A site that combines an open β-strand with a partly hydrophobic helix poses a mixed chemical problem. A binder must satisfy the strand's backbone hydrogen bonds, cover nonpolar side chains and accommodate the charged residues around them. Here the site belongs to the flowering-plant protein AGAMOUS-like 42, and the design is a 67-residue minibinder. All structures and binding outcomes below are computed predictions, and none comes from an assay.

Target sequence: MVRGKIEMKKIENATSRQVTFSKRRNGLLKKAYELSVLCDAQLSLIIFSQRGRLYEFSSSDMQKTIERYRKYTKDHETSNHDSQIHLQQLKQEASHMITKIELLEFHKRKLLGQGIASCSLEELQEIDSQLQRSLGKVRERKAQLFKEQLEKLKAKV

Starting binder: MLLVKLLVFKNDPDSGGLRAVIVNAAFDDDDDIDRLFDIIRLYMLGGGSPEDYLSDDDDFLAEVFRQ

A model of the two together, with the target as the first chain:
Amino acid sequence: MVRGKIEMKKIENATSRQVTFSKRRNGLLKKAYELSVLCDAQLSLIIFSQRGRLYEFSSSDMQKTIERYRKYTKDHETSNHDSQIHLQQLKQEASHMITKIELLEFHKRKLLGQGIASCSLEELQEIDSQLQRSLGKVRERKAQLFKEQLEKLKAKV
Amino acid sequence: MLLVKLLVFKNDPDSGGLRAVIVNAAFDDDDDIDRLFDIIRLYMLGGGSPEDYLSDDDDFLAEVFRQ
């Protein structure tokens, strides 16, 4: 029995950028489903955004699909190009990136003052220190731009 | 930017072999993603190799399939 199933992980941070990503994601998942049905093909898709959101689709067992590919790619130049190892590395890399993005997104939420009620005093002090450093960089760039605007105005006099 | 990892397989009814595509690439443009899926569809239905369905304008996708 061949069955396509779409599973989507919920994204907690709703923004205008997230709405745009949701449209792109849904379009990709639809295209993947249509491809698997139209071509009667086994398909596995992993989509990863810069903001740490992962979406998966598989028309069949992803591991069995990888194993079938490995069997046929052993005709390549070396056994170290074994598709099982290569495809497992790609999947592990995607999972690792997703974990890192989720951790970064969680930390970023704390810096935005979201969910800080559960933070220890030490955690709050670290957030404060990071915010002070970031504000300093913003102020530096702002002063540079203002100086440039002043020089342009002086040149017009 | 969208990171796409895609694996597609189909048994080749004529040769008994396997038609396979592996994509691991970052896409900035939805048109490139749409083109990717069109090429994969054509390859899965028509056989040969994925490169057979690329045009001269598909420099990025040519690199994607070379991986």
């Amino acid at each position: 029995m061949v069955r396509g199933k779409i599973e989507m992980k919920k994204i907690e941070n709703a923004t205008s950028r997230q709405v745009t990503f949701s449209k792109r994601r849904n379009g990709l998942l639809k295209k993947a489903y249509e491809l698997s049905v139209l071509c009667d093909a086994q398909l596995s898709l992993i989509i990863f955004s810069q903001r740490g959101r992962l979406y998966e689709f598989s028309s069949s067992d992803m591991q069995k699909t990888i194993e079938r590919y490995r069997k046929y790619t052993k005709d390549h130049e070396t056994s170290n190009h074994d598709s099982q190892i290569h495809l497992q590395q790609l999947k592990q890399e995607a999972s690792h990136m997703i974990t890192k993005i989720e951790l970064l997104e969680f930390h970023k939420r704390k810096l935005l003052g979201q969910g800080i009620a559960s933070c220890s005093l030490e955690e709050l002090q670290e957030i404060d220190s990071q915010l002070q450093r970031s504000l300093g960089k913003v102020r530096e760039r702002k002063a540079q731009l203002f100086k440039e605007q002043l020089e342009k105005l002086k040149a017009k006099v | 930017m969208l990171l796409v990892k895609l694996l597609v397989f189909k048994n080749d009814p004529d040769s008994g072999g396997l038609r396979a595509v592996i994509v691991n690439a970052a896409f900035d443009d939805d048109d490139d993603i749409d083109r990717l899926f069109d090429i994969i569809r054509l390859y899965m239905l028509g056989g040969g190799s994925p490169e057979d369905y690329l045009s001269d304008d598909d420099d990025f996708l040519a690199e994607v399939f070379r991986q």

The binder's first strand pairs with the target's, with binder L3, K5, L7 and F9 making backbone hydrogen bonds to target F48, I46, S44 and Q42. The binder's first helix lies along the target from R24 to C39. Each step mutates the reference, meaning the best design so far, and only a variant that improves on it is carried forward.

Problem. What does L3E, a charge in the binder's first strand, do?

Solution. Computed binding is about level, so the start remains the reference. Glutamate gives up leucine's packing against target F48 but keeps the backbone hydrogen bond, suggesting that this side chain contributes little.

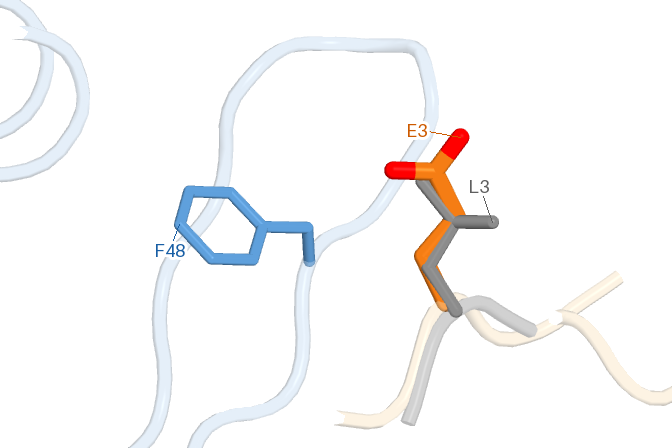
L3E beside target F48, with the old side chain gray, the new one orange and the target blue. Here and below, any dashes link polar atoms that lie close in one sampled model; the discussion ignores those that don't recur across predictions.

Problem. How does F9Y/A20L/D34A/L45H, spread over both strands and the first helix, fare?

Solution. The prediction is a near tie. Binder Y9 rests on target Q42 instead of T65 and Y69, and A34 cannot keep the salt bridge to target K31. Binder H45 still meets target C39, while L20 finds no lasting partner. The contacts do not explain why the losses cost so little.

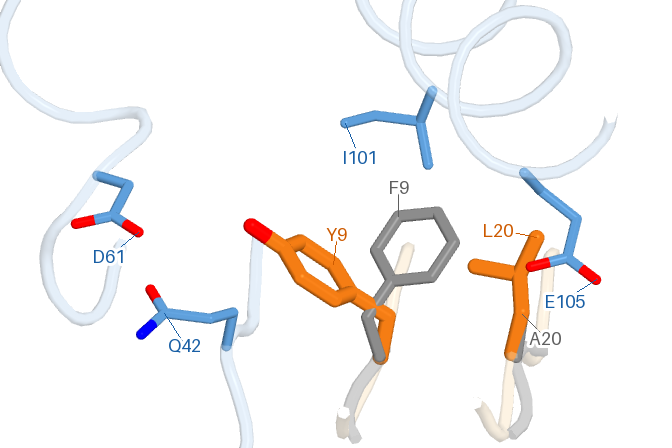
F9Y and A20L with target Q42, D61, I101 and E105.

Problem. What follows from K5Y/L6R/D28Y, in the first strand and a loop?

Solution. The variant underperforms in silico, and its placement on the target is uncertain. In the reference, binder L6 lies against target L43 and L45. Putting a charged arginine among those leucines is a plausible cause, though either tyrosine could share the blame.

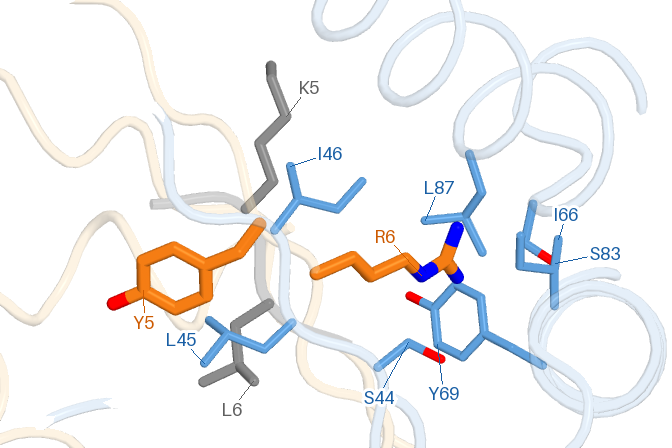
K5Y and L6R laid onto the earlier pose, near target S44, L45, I46 and Y69.

Problem. Does M44I, late in the first helix, change anything?

Solution. The predicted effect is neutral. Branched isoleucine covers target C39 as the flexible methionine does, so either nonpolar shape seems acceptable. New contacts from binder V4 to target L28 and from binder K10 to the target D40 backbone bring no clear advantage.

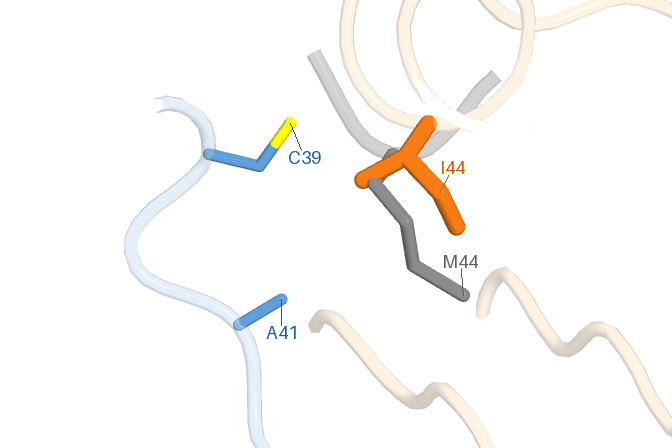
M44I with target C39 and A41.

Problem. And L45V, one residue further along?

Solution. Computed binding again holds steady. The shorter valine only grazes target C39 and the binder shifts, which suggests that leucine's fuller contact there is dispensable.

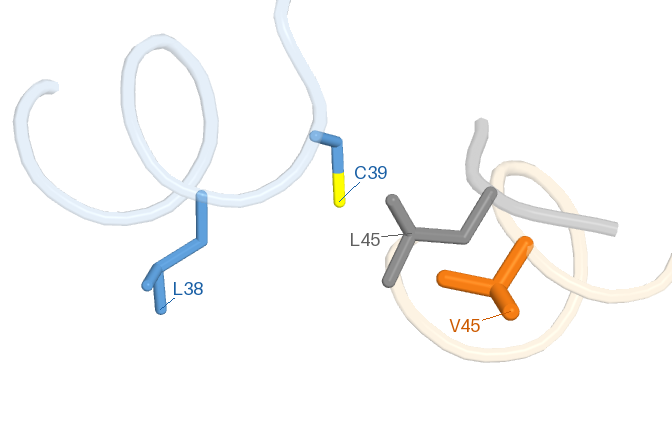
L45V with target L38 and C39.

Problem. What is the effect of N11D/L18E/D31E/D56E, which adds two acids and lengthens two others?

Solution. It comes out ahead in the prediction and becomes the reference. Binder D11 turns a hydrogen bond with target R68 into a salt bridge, and E18 trades leucine's packing on target Y72 for another bridge to R68. Arginine's broad guanidinium group can serve both carboxylates, a likely source of the gain, although no mutation is tested alone. Binder E31 and E56 have no stable target contact. The pose also moves, and binder K10 and D34 lose some packing.

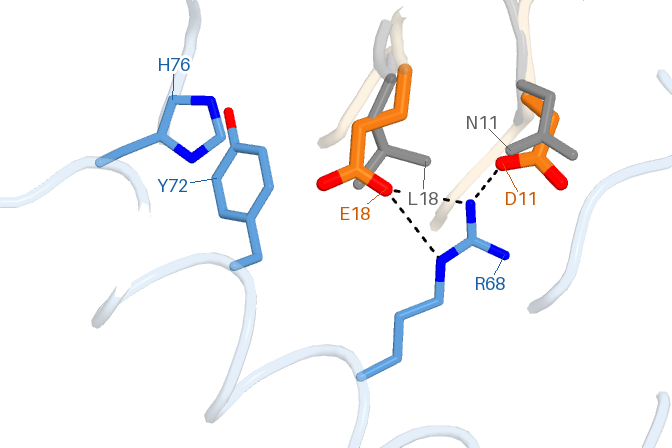
L18E and N11D with target R68, Y72 and H76.

Problem. How does L7S/A26Q/V64L/Q67Y compare with this new reference?

Solution. It is a predicted loss. Binder S7 keeps the backbone bond to target S44, but is too small and polar to replace leucine against target T65 and Y69, and binder F9 loses T65 too. The other mutations make mostly light contacts near the target's N-terminus, with L64 adding a backbone bond to target K5. These apparently cannot make up for the uncovered patch.

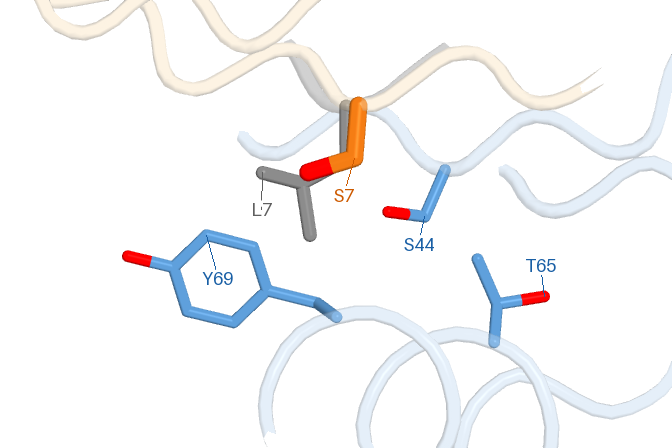
L7S with target S44, T65 and Y69.

Problem. What happens with L6M/L7Y/K10Y/D29Y, which introduces three tyrosines?

Solution. Computed binding goes down. Binder M6 preserves leucine's contacts, but Y7 leans on target S44 and Y69 and leaves T65. Binder Y10 swaps a hydrogen bond to the target C39 backbone for packing, and Y29 forfeits a salt bridge to target R17. With the pose shifting too, lost polar bonds and added bulk are both possible causes.

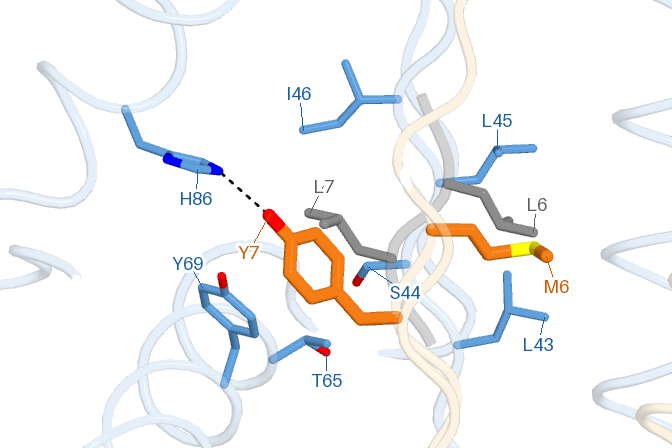
L7Y and L6M with target L43, S44, L45, T65 and Y69.

Problem. Where does L3A/L7F/D30E/V64I land?

Solution. It comes out behind in the prediction. Binder F7, like tyrosine, reaches target S44 and Y69 but misses T65, hinting that shape matters here as well as hydrophobicity. However, the other mutations also shed contacts: A3 its packing with target F48, E30 its salt bridge to target R24, and I64 its hold on target I6.

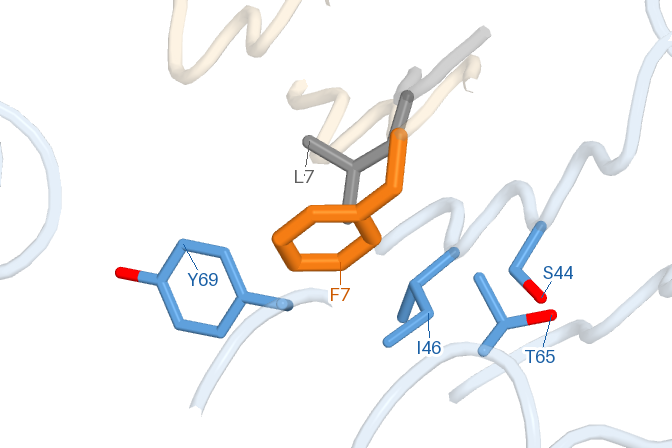
L7F with target S44, I46, T65 and Y69.

Problem. Does lengthening a loop acid through D28E matter?

Solution. Predicted binding hardly moves. A hydrogen bond from the binder backbone to target R24 fades to a glancing contact as the pose adjusts. The charge is retained, which may be enough.

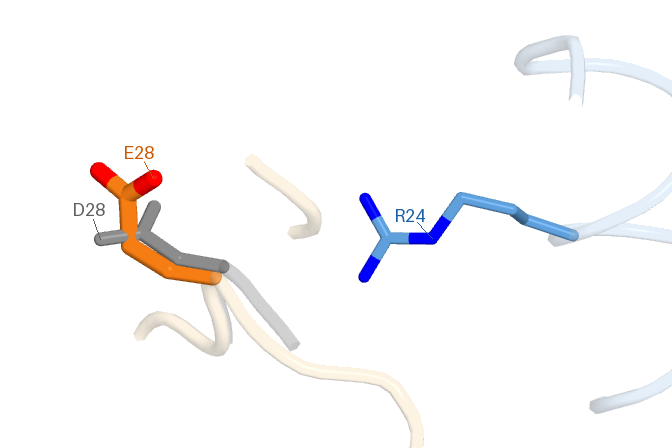
D28E with target R24.

Problem. What does the large ring of L45W do in the first helix?

Solution. The result is a draw in silico. Despite its size, tryptophan only brushes target L38 and C39. With histidine and valine also tolerated, binder position 45 looks like a permissive edge of the interface.

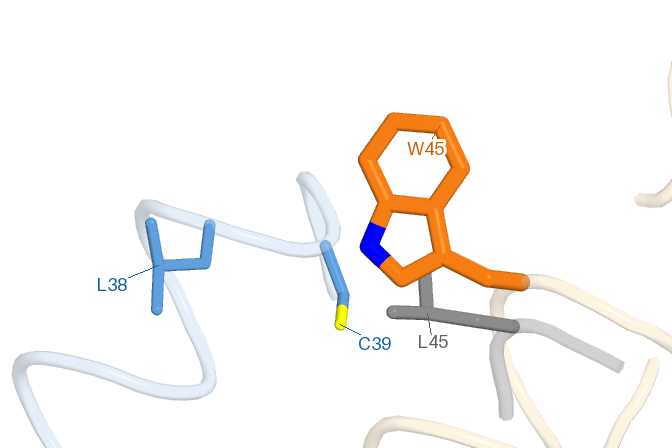
L45W with target L38 and C39.

Problem. How does G17E, in the second strand, affect the design?

Solution. Computed binding goes up, and this variant becomes the reference. Neither glycine nor glutamate holds a contact with the target, so contacts do not explain the gain. Replacing a flexible glycine might steady the strand, or the charge might complement the basic target surface from a distance.

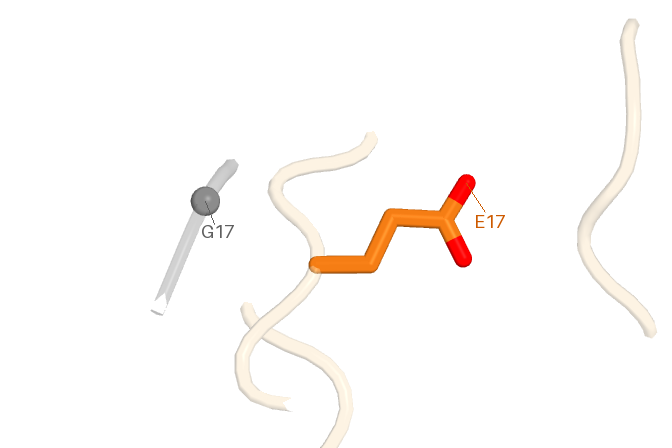
G17E, with no target residue close enough to draw.

Problem. What comes of D38E/G46N/S55N, in the first helix and a later loop?

Solution. There is no appreciable predicted change. None of these positions engages the target steadily before or after, consistent with polar substitutions away from the interface.

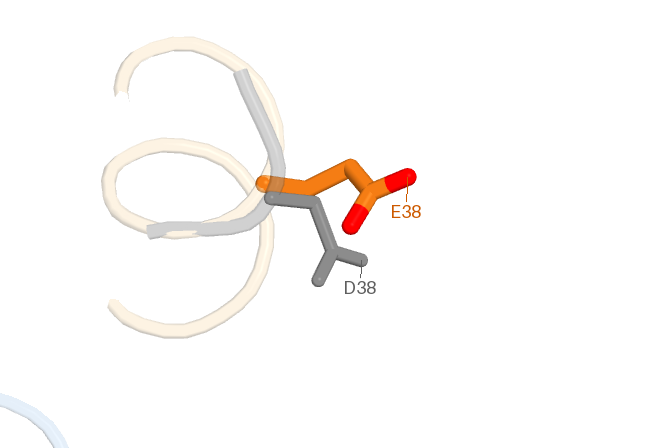
D38E, with no target residue near enough to show.

Problem. What if F37W enlarges the aromatic ring midway along the first helix?

Solution. The predicted effect is negative. Tryptophan touches the same target residues as phenylalanine, L28, K31, A32 and L35, and even adds a hydrogen bond to the K31 backbone. The contacts alone do not account for the loss, but this lone mutation suggests that the smaller ring fits better between the helices.

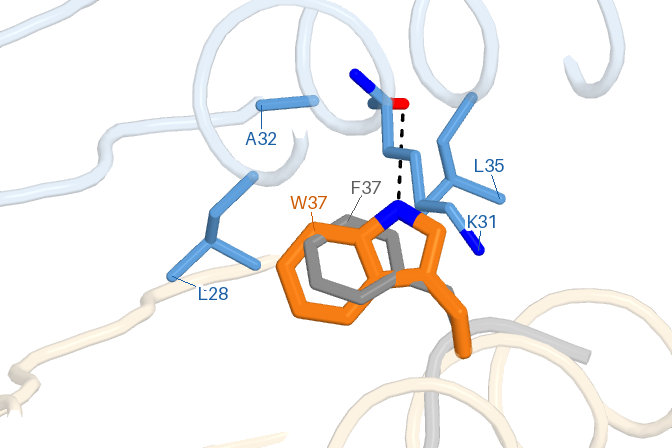
F37W with target L28, K31, A32 and L35.

Problem. How does D11N/S15D/E17D/E56D, a rearrangement of acids, turn out?

Solution. It underperforms the reference in silico. Neutral N11 leaves target R68 for hydrogen bonds and packing around target D40, A41 and Q42. The salt bridge may be worth more than these replacements. The other mutations make no lasting contact, but position 17 has already mattered without one, so E17D may contribute.

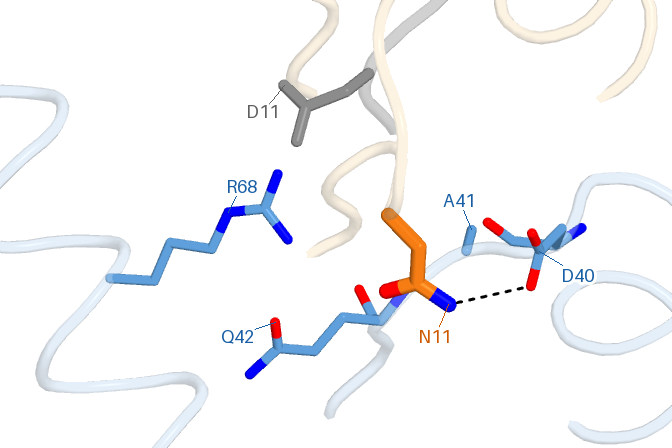
D11N with target D40, A41, Q42 and R68.

Problem. What does L7F/D11N/A20P/A25V do across the two strands?

Solution. This step is a predicted loss. Binder F7 again misses target T65, and both salt bridges to target R68 disappear, from positions 11 and 18. Binder P20 still meets target Y72, though proline lacks the amide hydrogen used in strand pairing, and V25 has no steady partner. Several causes are therefore plausible.

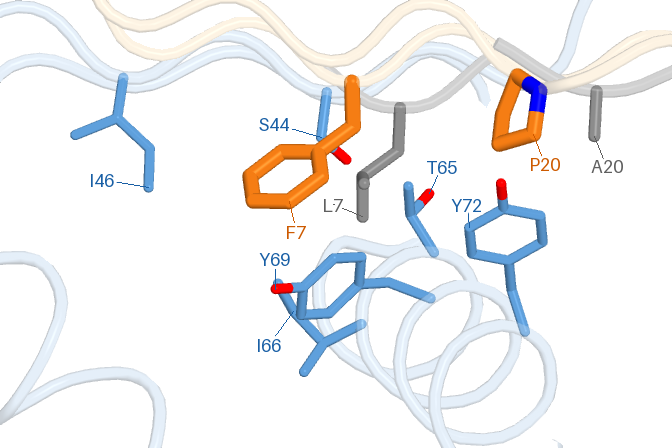
L7F and A20P with target S44, T65, I66, Y69 and Y72.

Problem. What is the result of V4W/D32V/S55N, in the first strand, first helix and a loop?

Solution. The variant outperforms the reference in silico and replaces it. Where valine scarcely reaches the target, binder W4 packs against target L28, L45 and I47. Filling this hydrophobic space is the likeliest explanation, since V32 and N55 make no stable contact, but W4 is not tested alone. In the adjusted pose, binder K5 also lies on target Y69, and binder D28 forms a salt bridge with target R24.

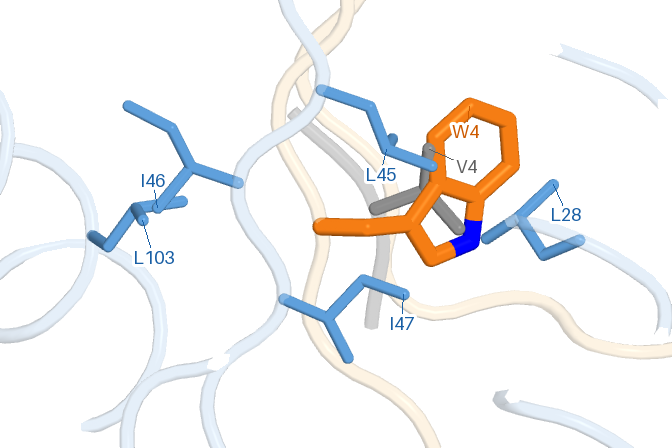
V4W with target L28, L45, I46, I47 and L103.

Problem. How does the more hydrophobic K5I/L7F/D28L perform?

Solution. Computed binding goes down sharply. In the reference, binder K5 pairs with the target I46 backbone, hydrogen-bonds to target Y69 and forms a salt bridge with target E102. Isoleucine loses all of these and meets target L28 and L45, while binder F7 moves to target L43 and binder L3 loses its backbone bond to target F48. The strand seems to have slipped out of its pairing. D28L also removes a salt bridge to target R24.

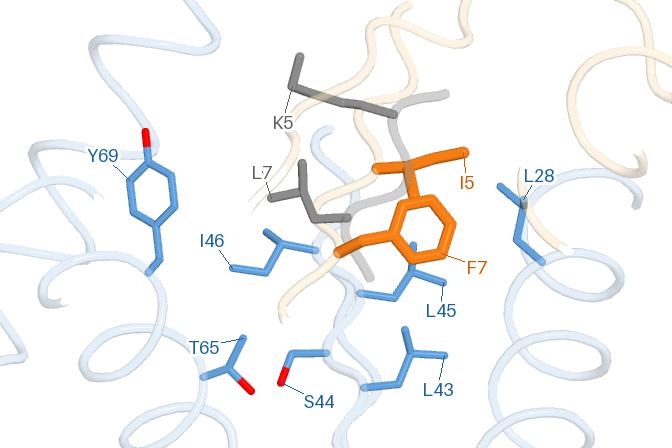
K5I and L7F with target L28, L43, L45, I46 and Y69.

Problem. Where does L6F/F9I/N24D/F60M leave the design?

Solution. It comes out far behind in the prediction. Binder I9 keeps its backbone bond and its contact with target R68, but loses the ring's packing on target T65, Y69 and Y72. Binder F6 reaches target L35 as binder F37 loses it, which may reflect crowding. The pose shifts, and new contacts from binder D24 and M60 near the target's N-terminus apparently do not compensate.

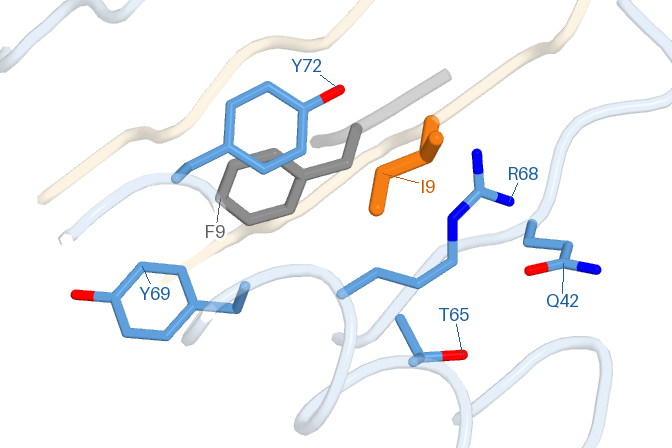
F9I with target Q42, T65, R68, Y69 and Y72.

The best design overall is the reference reached with V4W/D32V/S55N. It carries V4W/N11D/G17E/L18E/D31E/D32V/S55N/D56E, has a confidently modelled interface and shows a large predicted gain over the start.

Final binder: MLLWKLLVFKDDPDSGEERAVIVNAAFDDDEVIDRLFDIIRLYMLGGGSPEDYLNEDDDFLAEVFRQ

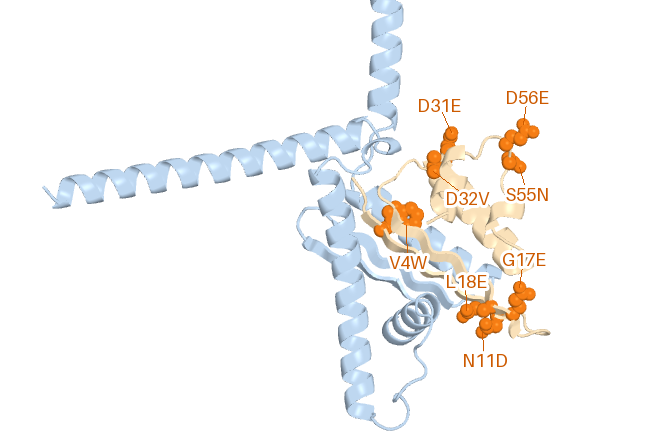
The final complex, with the target pale blue, the binder pale orange and side chains that differ from the start as orange spheres.

The predictions favor a binder strand that pairs with the target's through positions 3, 5, 7 and 9. On one face, they favor a large aromatic at 4 for target L28, L45 and I47, and leucine at 6 for target L43 and L45. On the other, they favor lysine at 5 for target Y69 and E102, with leucine at 7 and phenylalanine at 9 over target T65 and Y69. Acids at binder 11 and 18 suit target R68, an acid at 28 suits target R24, and phenylalanine at 37 fits the target helix. Glutamate at 17 helps without a direct contact, while the side chains at 3, 44 and 45 tolerate change.

The predictions disfavor tryptophan at binder 37. With less certainty, because these mutations come in groups, they also disfavor serine or an aromatic at 7, arginine or phenylalanine at 6, isoleucine at 9, and removing the charge at 5, 11 or 28.